# Designing a nanobody against a TopBP1 BRCT domain

The target is a BRCT domain of Xenopus laevis DNA topoisomerase 2-binding protein 1-A: VYNMAMADVTISCTSLDKETREDVHHYVQIMGGCVYRDLNVSVTHLIAGEVGSKKYLVAASLEKPILLPSWVKELWEKSNQRIIRYSDV

The starting nanobody, numbered sequentially rather than by an antibody scheme: QVQLVESGGGLVQAGGSLRLSCAASGFWFSVWRMEWYRQAPGKEREGLARIYSTGHGTRYADSVKGRFTISRDNAKNTVYLQMNSLKPEDTAVYYCNVRELGNLGPSDNYWGQGTQVTVSA

All structures and effects on binding described here are computer predictions, not laboratory measurements.

## 1. What happens with leucine in place of Tyr52 and tyrosine in place of Gly102?

Predicted affinity is much lower than for the parent sequence, here the starting nanobody. The binder's Tyr52, in CDR2, hydrogen-bonds to the target's Asp23 and rests against Asp23, His26 and Tyr27, while Gly102 in CDR3 only grazes the target's Ser70 and Lys73. Leucine has no ring or hydroxyl to offer, but the variant cannot be placed reliably, and either mutation could be responsible.

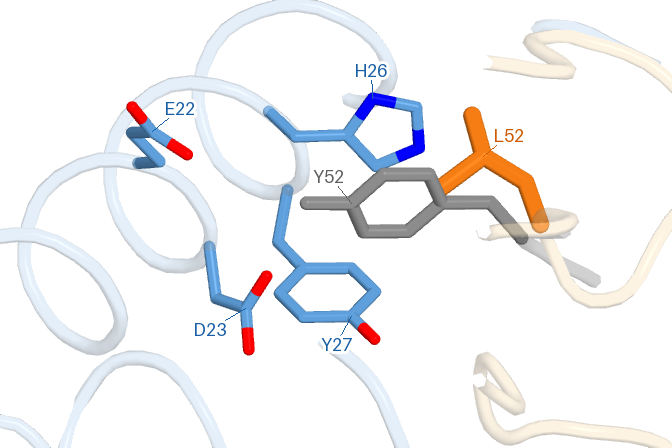
Leucine in place of Tyr52, overlaid on the parent's pose near the target's Asp23, His26 and Tyr27, with the old side chain gray, the new one orange and target residues blue. Dashes in these pictures mark polar contacts in a single prediction; the text counts only contacts that most of the models share.

## 2. How does histidine in place of Tyr52 fare?

This mutation is expected to reduce affinity sharply, and the binding position becomes uncertain. Histidine is aromatic and can form hydrogen bonds, but it is shorter than tyrosine. It may be unable to reach the target's Asp23 while also covering His26 and Tyr27.

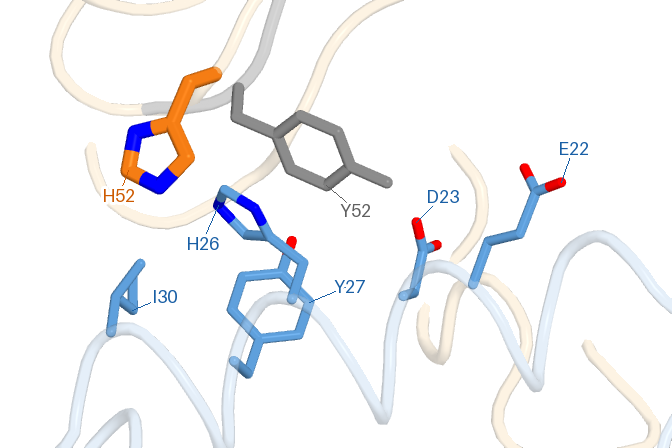
Histidine in place of Tyr52, overlaid on the parent's pose near the target's Asp23, His26 and Tyr27.

## 3. What about lysine in place of Arg50 and methionine in place of Pro106?

The pair lowers predicted affinity. In the parent, Arg50 in CDR2 forms salt bridges with the target's Glu19 and Glu22, and Pro106 in CDR3 leans on the target's Thr20. Lysine keeps the charge but lacks arginine's broad, forked tip, and methionine loosens a backbone that proline restrains. Either could matter, and no dependable pose emerges.

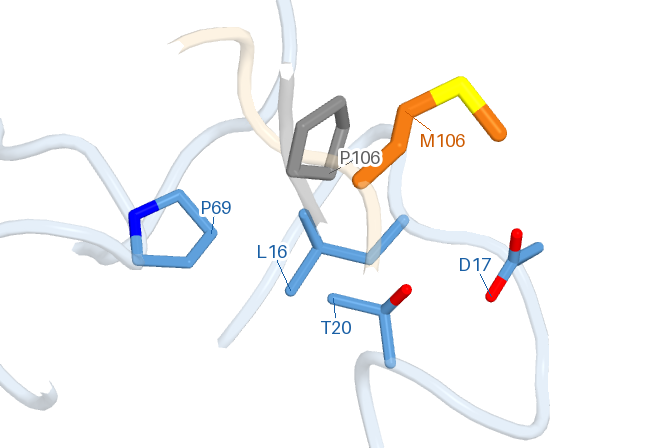
Methionine in place of Pro106, with the target's Leu16, Asp17, Thr20 and Pro69.

## 4. What comes of tyrosine in place of Gly102 and glutamine in place of Asn103?

Predicted affinity falls a long way. Both original CDR3 residues just brush the target's Lys73, so lost contacts explain little. The larger side chains might disturb the loop's shape, but the variant's placement is too uncertain to tell.

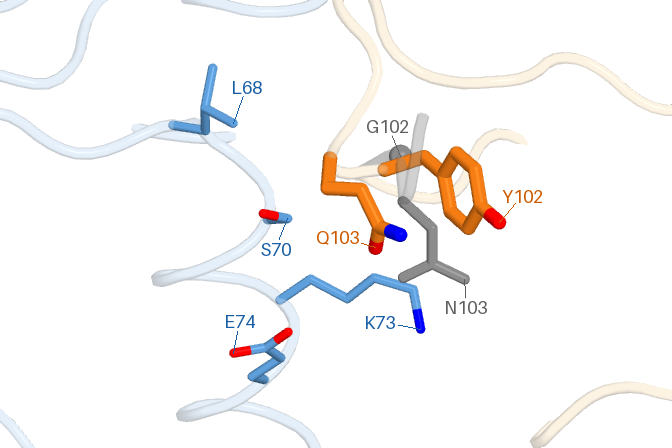
Tyrosine in place of Gly102 and glutamine in place of Asn103, with the target's Leu68, Ser70, Lys73 and Glu74.

## 5. What does histidine in place of Ser107 do?

It is expected to reduce affinity. The small hydroxyl-bearing Ser107 in CDR3 hydrogen-bonds to the target's Thr20. A bulkier ring may not fit the same geometry, though the prediction gives no trustworthy view of the new arrangement.

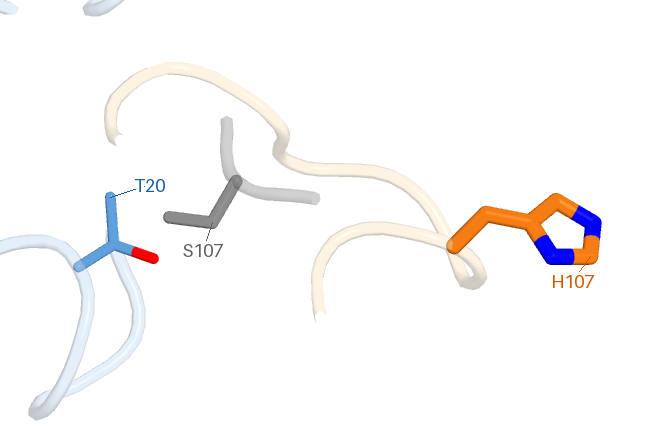
Histidine in place of Ser107, overlaid on the parent's pose beside the target's Thr20.

## 6. How about asparagine in place of Arg99 and histidine in place of Leu101?

Together they give a far lower predicted affinity, with no settled binding position. In the parent's CDR3, Arg99 forms a salt bridge with the target's Asp17, and Leu101 nestles against the target's Val24, Tyr27, Val72 and Lys73. The variant removes a complementary charge and brings a polar ring to a largely hydrophobic patch, both plausible costs.

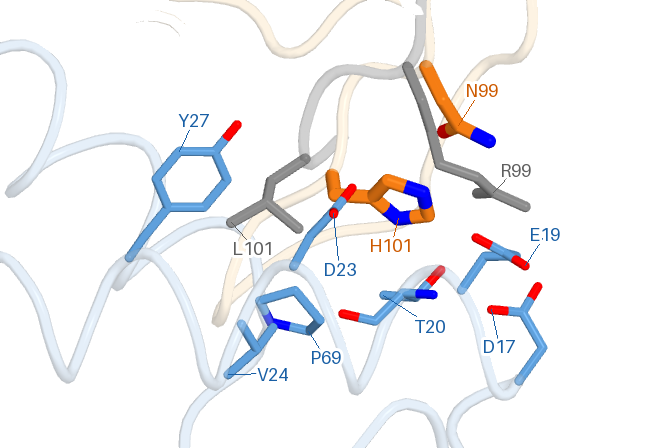
Asparagine in place of Arg99 and histidine in place of Leu101, overlaid on the parent's pose near the target's Asp17, Glu19, Val24 and Tyr27.

## 7. What follows from tyrosine in place of Trp28?

Predicted affinity is lower. Trp28 in CDR1 lies against the target's Glu77, Asn80 and Gln81, and tyrosine trades Asn80 for Ile84. Farther away, the binder loses Arg33's packing against Asp23, Arg50's salt bridge to Glu22 and Tyr52's hydrogen bond to Asp23. These distant losses on the acidic patch may matter more than the local swap.

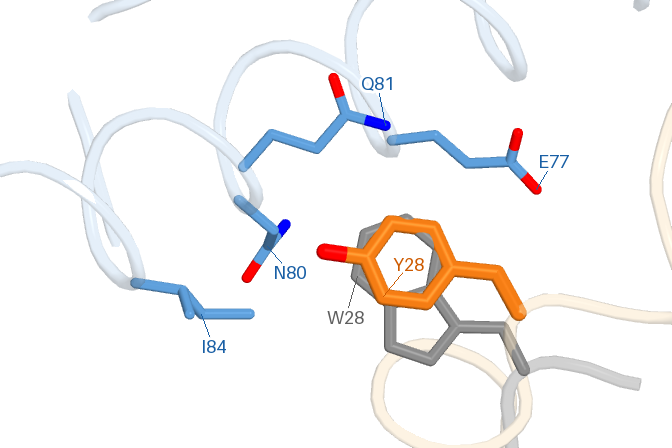
Tyrosine in place of Trp28, with the target's Glu77, Asn80, Gln81 and Ile84.

## 8. What is the effect of phenylalanine in place of Tyr52 and glutamate in place of Arg99?

The combination is expected to reduce affinity greatly, and its pose is unresolved. Phenylalanine lacks the hydroxyl for bonding to the target's Asp23, while glutamate puts negative charge where arginine meets the target's Asp17 and Glu19. Since both change at once, the hydroxyl's own value remains unknown.

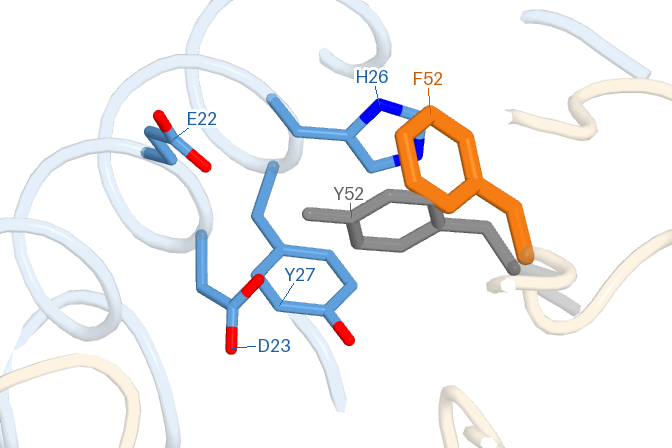
Phenylalanine in place of Tyr52, overlaid on the parent's pose near the target's Asp23, His26 and Tyr27.

## 9. Does glutamine in place of Arg50 make a difference?

Yes, predicted affinity is much lower, and the nanobody has no clear placement. Glutamine is polar but neutral, so it cannot reproduce the salt bridges to the target's Glu19 and Glu22. Arginine's charge and reach both seem useful here.

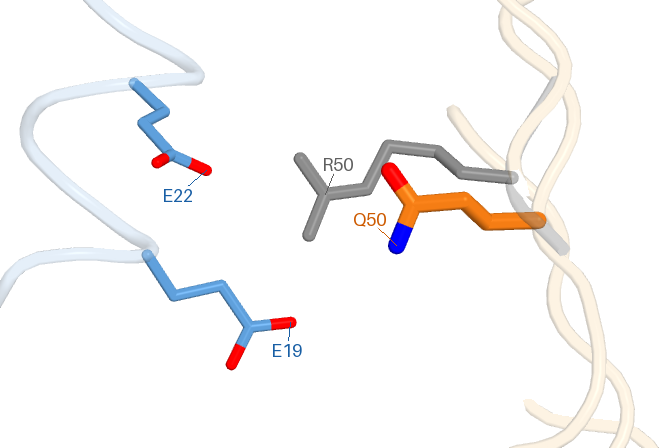
Glutamine in place of Arg50, with the target's Glu19 and Glu22.

## 10. What about glutamate in place of Arg99 and proline in place of Leu101?

A steep drop in affinity is predicted. Glutamate could repel the target's Asp17 and Glu19. Proline constrains the backbone where Leu101's main chain hydrogen-bonds to the target's Lys73, and offers less hydrophobic reach. Without a reliable structure or separate variants, these effects cannot be untangled.

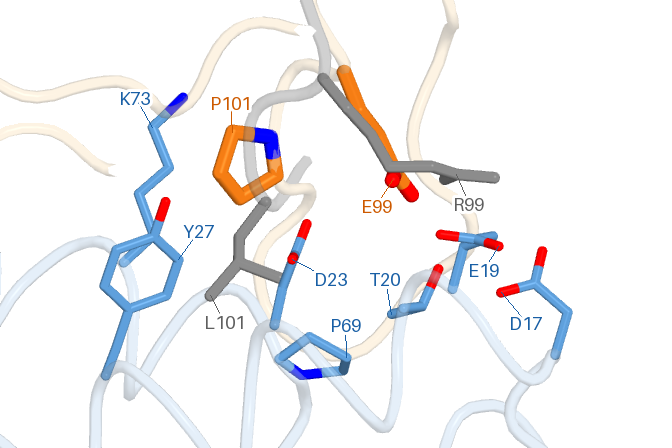
Glutamate in place of Arg99 and proline in place of Leu101, overlaid on the parent's pose near the target's Asp17, Glu19, Tyr27 and Lys73.

## 11. How do threonine in place of Trp28 and phenylalanine in place of Leu101 fare?

They are expected to reduce affinity. Threonine offers less surface to the target's Glu77, Asn80 and Gln81, and phenylalanine, though hydrophobic, may fit differently from leucine against the target's Val24 and Val72. The pose is doubtful, and neither mutation can be singled out.

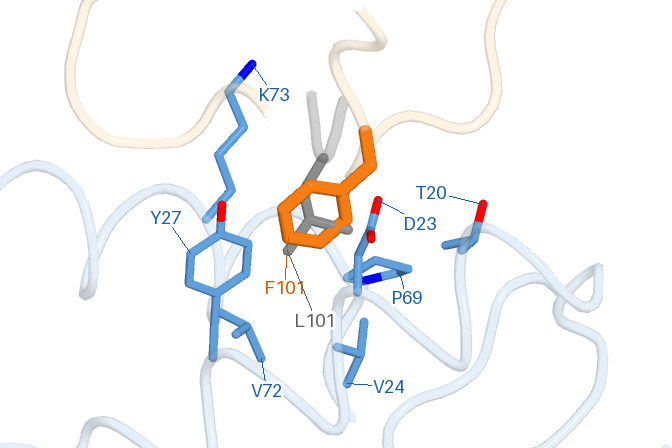
Phenylalanine in place of Leu101, with the target's Val24, Tyr27, Val72 and Lys73.

## 12. What happens with isoleucine in place of Val31?

Predicted affinity is higher, and this variant becomes the parent sequence. Like valine, the CDR1 isoleucine touches the target's Trp76 and Asn80 and makes a backbone hydrogen bond to Trp76, but it also reaches Glu77. The binder's Arg33 gains a backbone hydrogen bond to the target's Tyr27. The extra carbon probably improves packing while preserving valine's branched shape.

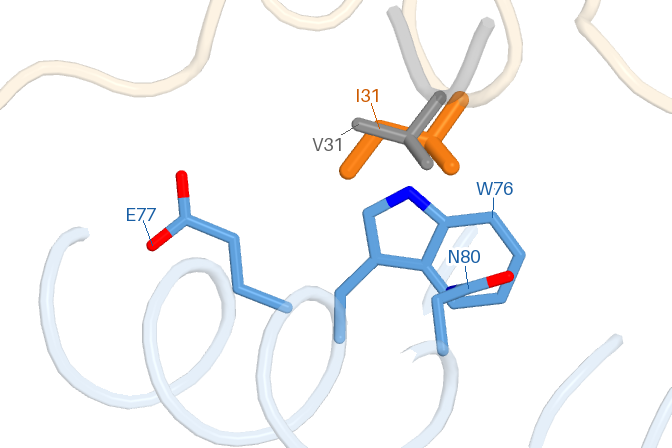
Isoleucine in place of Val31, with the target's Trp76, Glu77 and Asn80.

## 13. What does isoleucine in place of Tyr52 do?

Against the new parent, predicted affinity is far lower, with no convincing pose. Isoleucine's side chain can neither hydrogen-bond to the target's Asp23 nor present a flat face to His26 and Tyr27. As with histidine, the result suggests that this site suits tyrosine's combination of length, ring and hydroxyl.

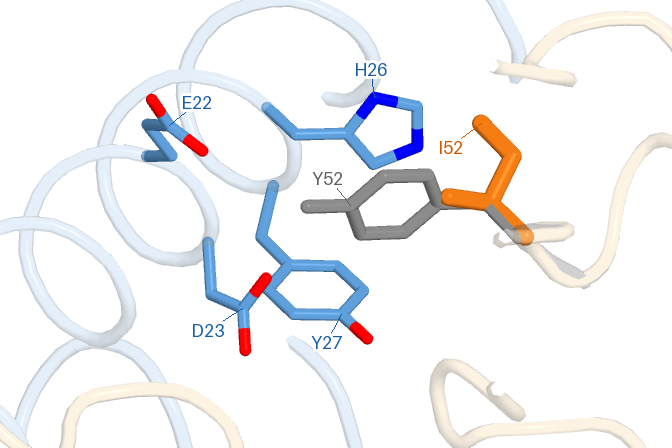
Isoleucine in place of Tyr52, overlaid on the parent's pose near the target's Asp23, His26 and Tyr27.

## 14. How about threonine in place of Arg50?

This is expected to reduce affinity substantially and leaves the binding position undefined. Short, uncharged threonine cannot form salt bridges with the target's Glu19 or Glu22. Together with the glutamine result, that suggests polarity alone is not enough.

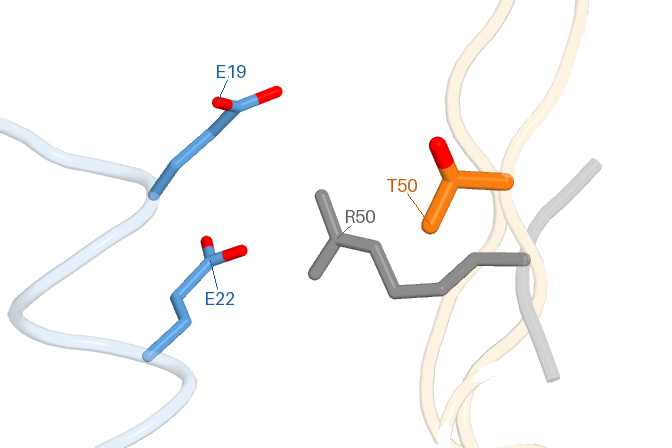
Threonine in place of Arg50, with the target's Glu19 and Glu22.

## 15. What comes of phenylalanine in place of Asn103?

Predicted affinity is much lower. In the current parent, Asn103 hydrogen-bonds to the target's Lys73, which a phenyl ring cannot do. Losing that bond or adding bulk to the loop may be the cause, but the variant's geometry is too uncertain to say.

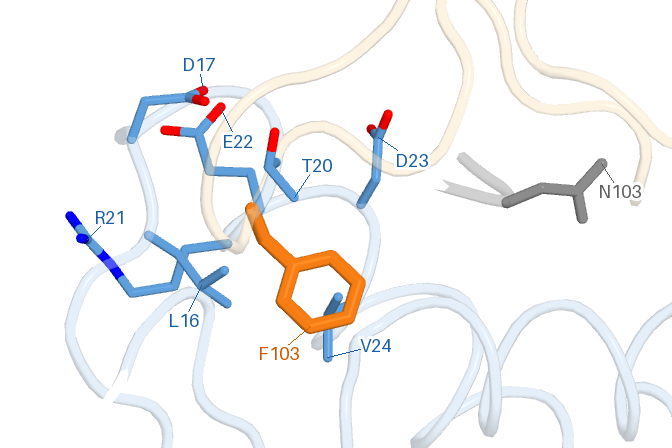
Phenylalanine in place of Asn103, with the target's Asp17, Thr20, Asp23 and Val24.

## 16. What happens with aspartate in place of Trp28 and phenylalanine in place of Gly102?

The pair is expected to enhance affinity, and both mutations are kept. Asp28 gives up tryptophan's packing and makes no lasting contact. Phe102, where glycine hardly met the target, settles against the target's Asp23, Val24, Tyr27, Pro69, Val72 and Lys73.

The whole nanobody shifts. Its Ser30 gains a hydrogen bond to the target's Glu77, and its Ile31 moves onto Tyr27 and Lys73, losing Glu77, Asn80 and the backbone bond to Trp76. Burying a ring in the hydrophobic patch is a plausible benefit, but neither mutation is tested alone. The contacts do not explain why the variants with tyrosine at 102 differ, and those carry other mutations too.

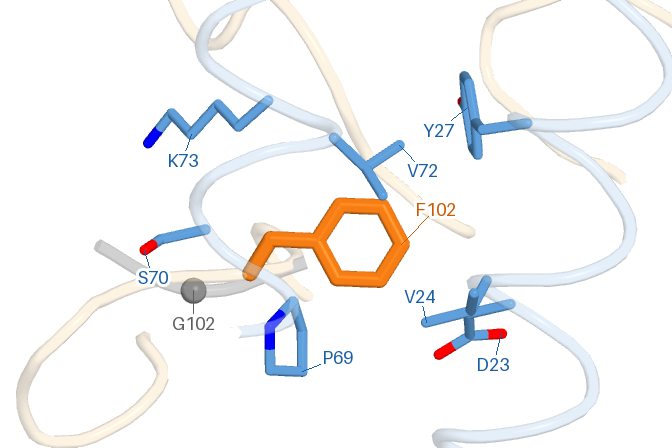
Phenylalanine in place of Gly102, with the target's Asp23, Val24, Tyr27, Pro69, Val72 and Lys73.

## What does this target want from a binder?

The best design combines Asp28, Ile31 and Phe102. Its predicted affinity is much higher than the starting nanobody's, and its interface is modelled with moderate confidence.

Its sequence is: QVQLVESGGGLVQAGGSLRLSCAASGFDFSIWRMEWYRQAPGKEREGLARIYSTGHGTRYADSVKGRFTISRDNAKNTVYLQMNSLKPEDTAVYYCNVRELFNLGPSDNYWGQGTQVTVSA

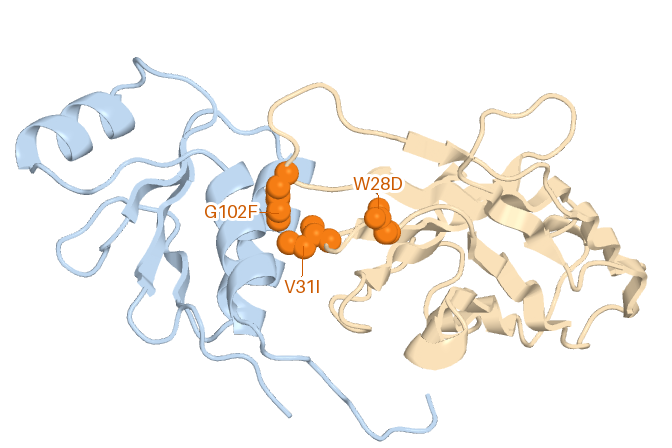
The final complex, with the target pale blue, the binder pale orange and side chains that differ from the start as orange spheres.

The predictions favor positive charge facing the target's acidic helix. In the final design, the binder's Arg33 pairs with Glu19 and Asp23, and its Arg50 and Arg59 pair with Glu22. Beside them, they favor tyrosine at binder position 52, bonding to Asp23 and covering His26 and Tyr27.

They also favor hydrophobic side chains around the target's Tyr27: Ile31 reaching toward Trp76, Leu101 alongside, and Phe102 against Val24, Pro69 and Val72, in a design that also carries Asp28. Polar partners complete the interface, with the binder's Glu100 and Asn103 meeting Lys73, Ser30 meeting Glu77, and Ser53 and Thr54 bonding to Tyr27 and His26, respectively.

The predictions argue against replacing the binder's Tyr52, neutralizing Arg50, or putting phenylalanine at 103 or histidine at 107. Changes to Arg99 and Leu101 also look unfavorable, though they appear only in double mutants.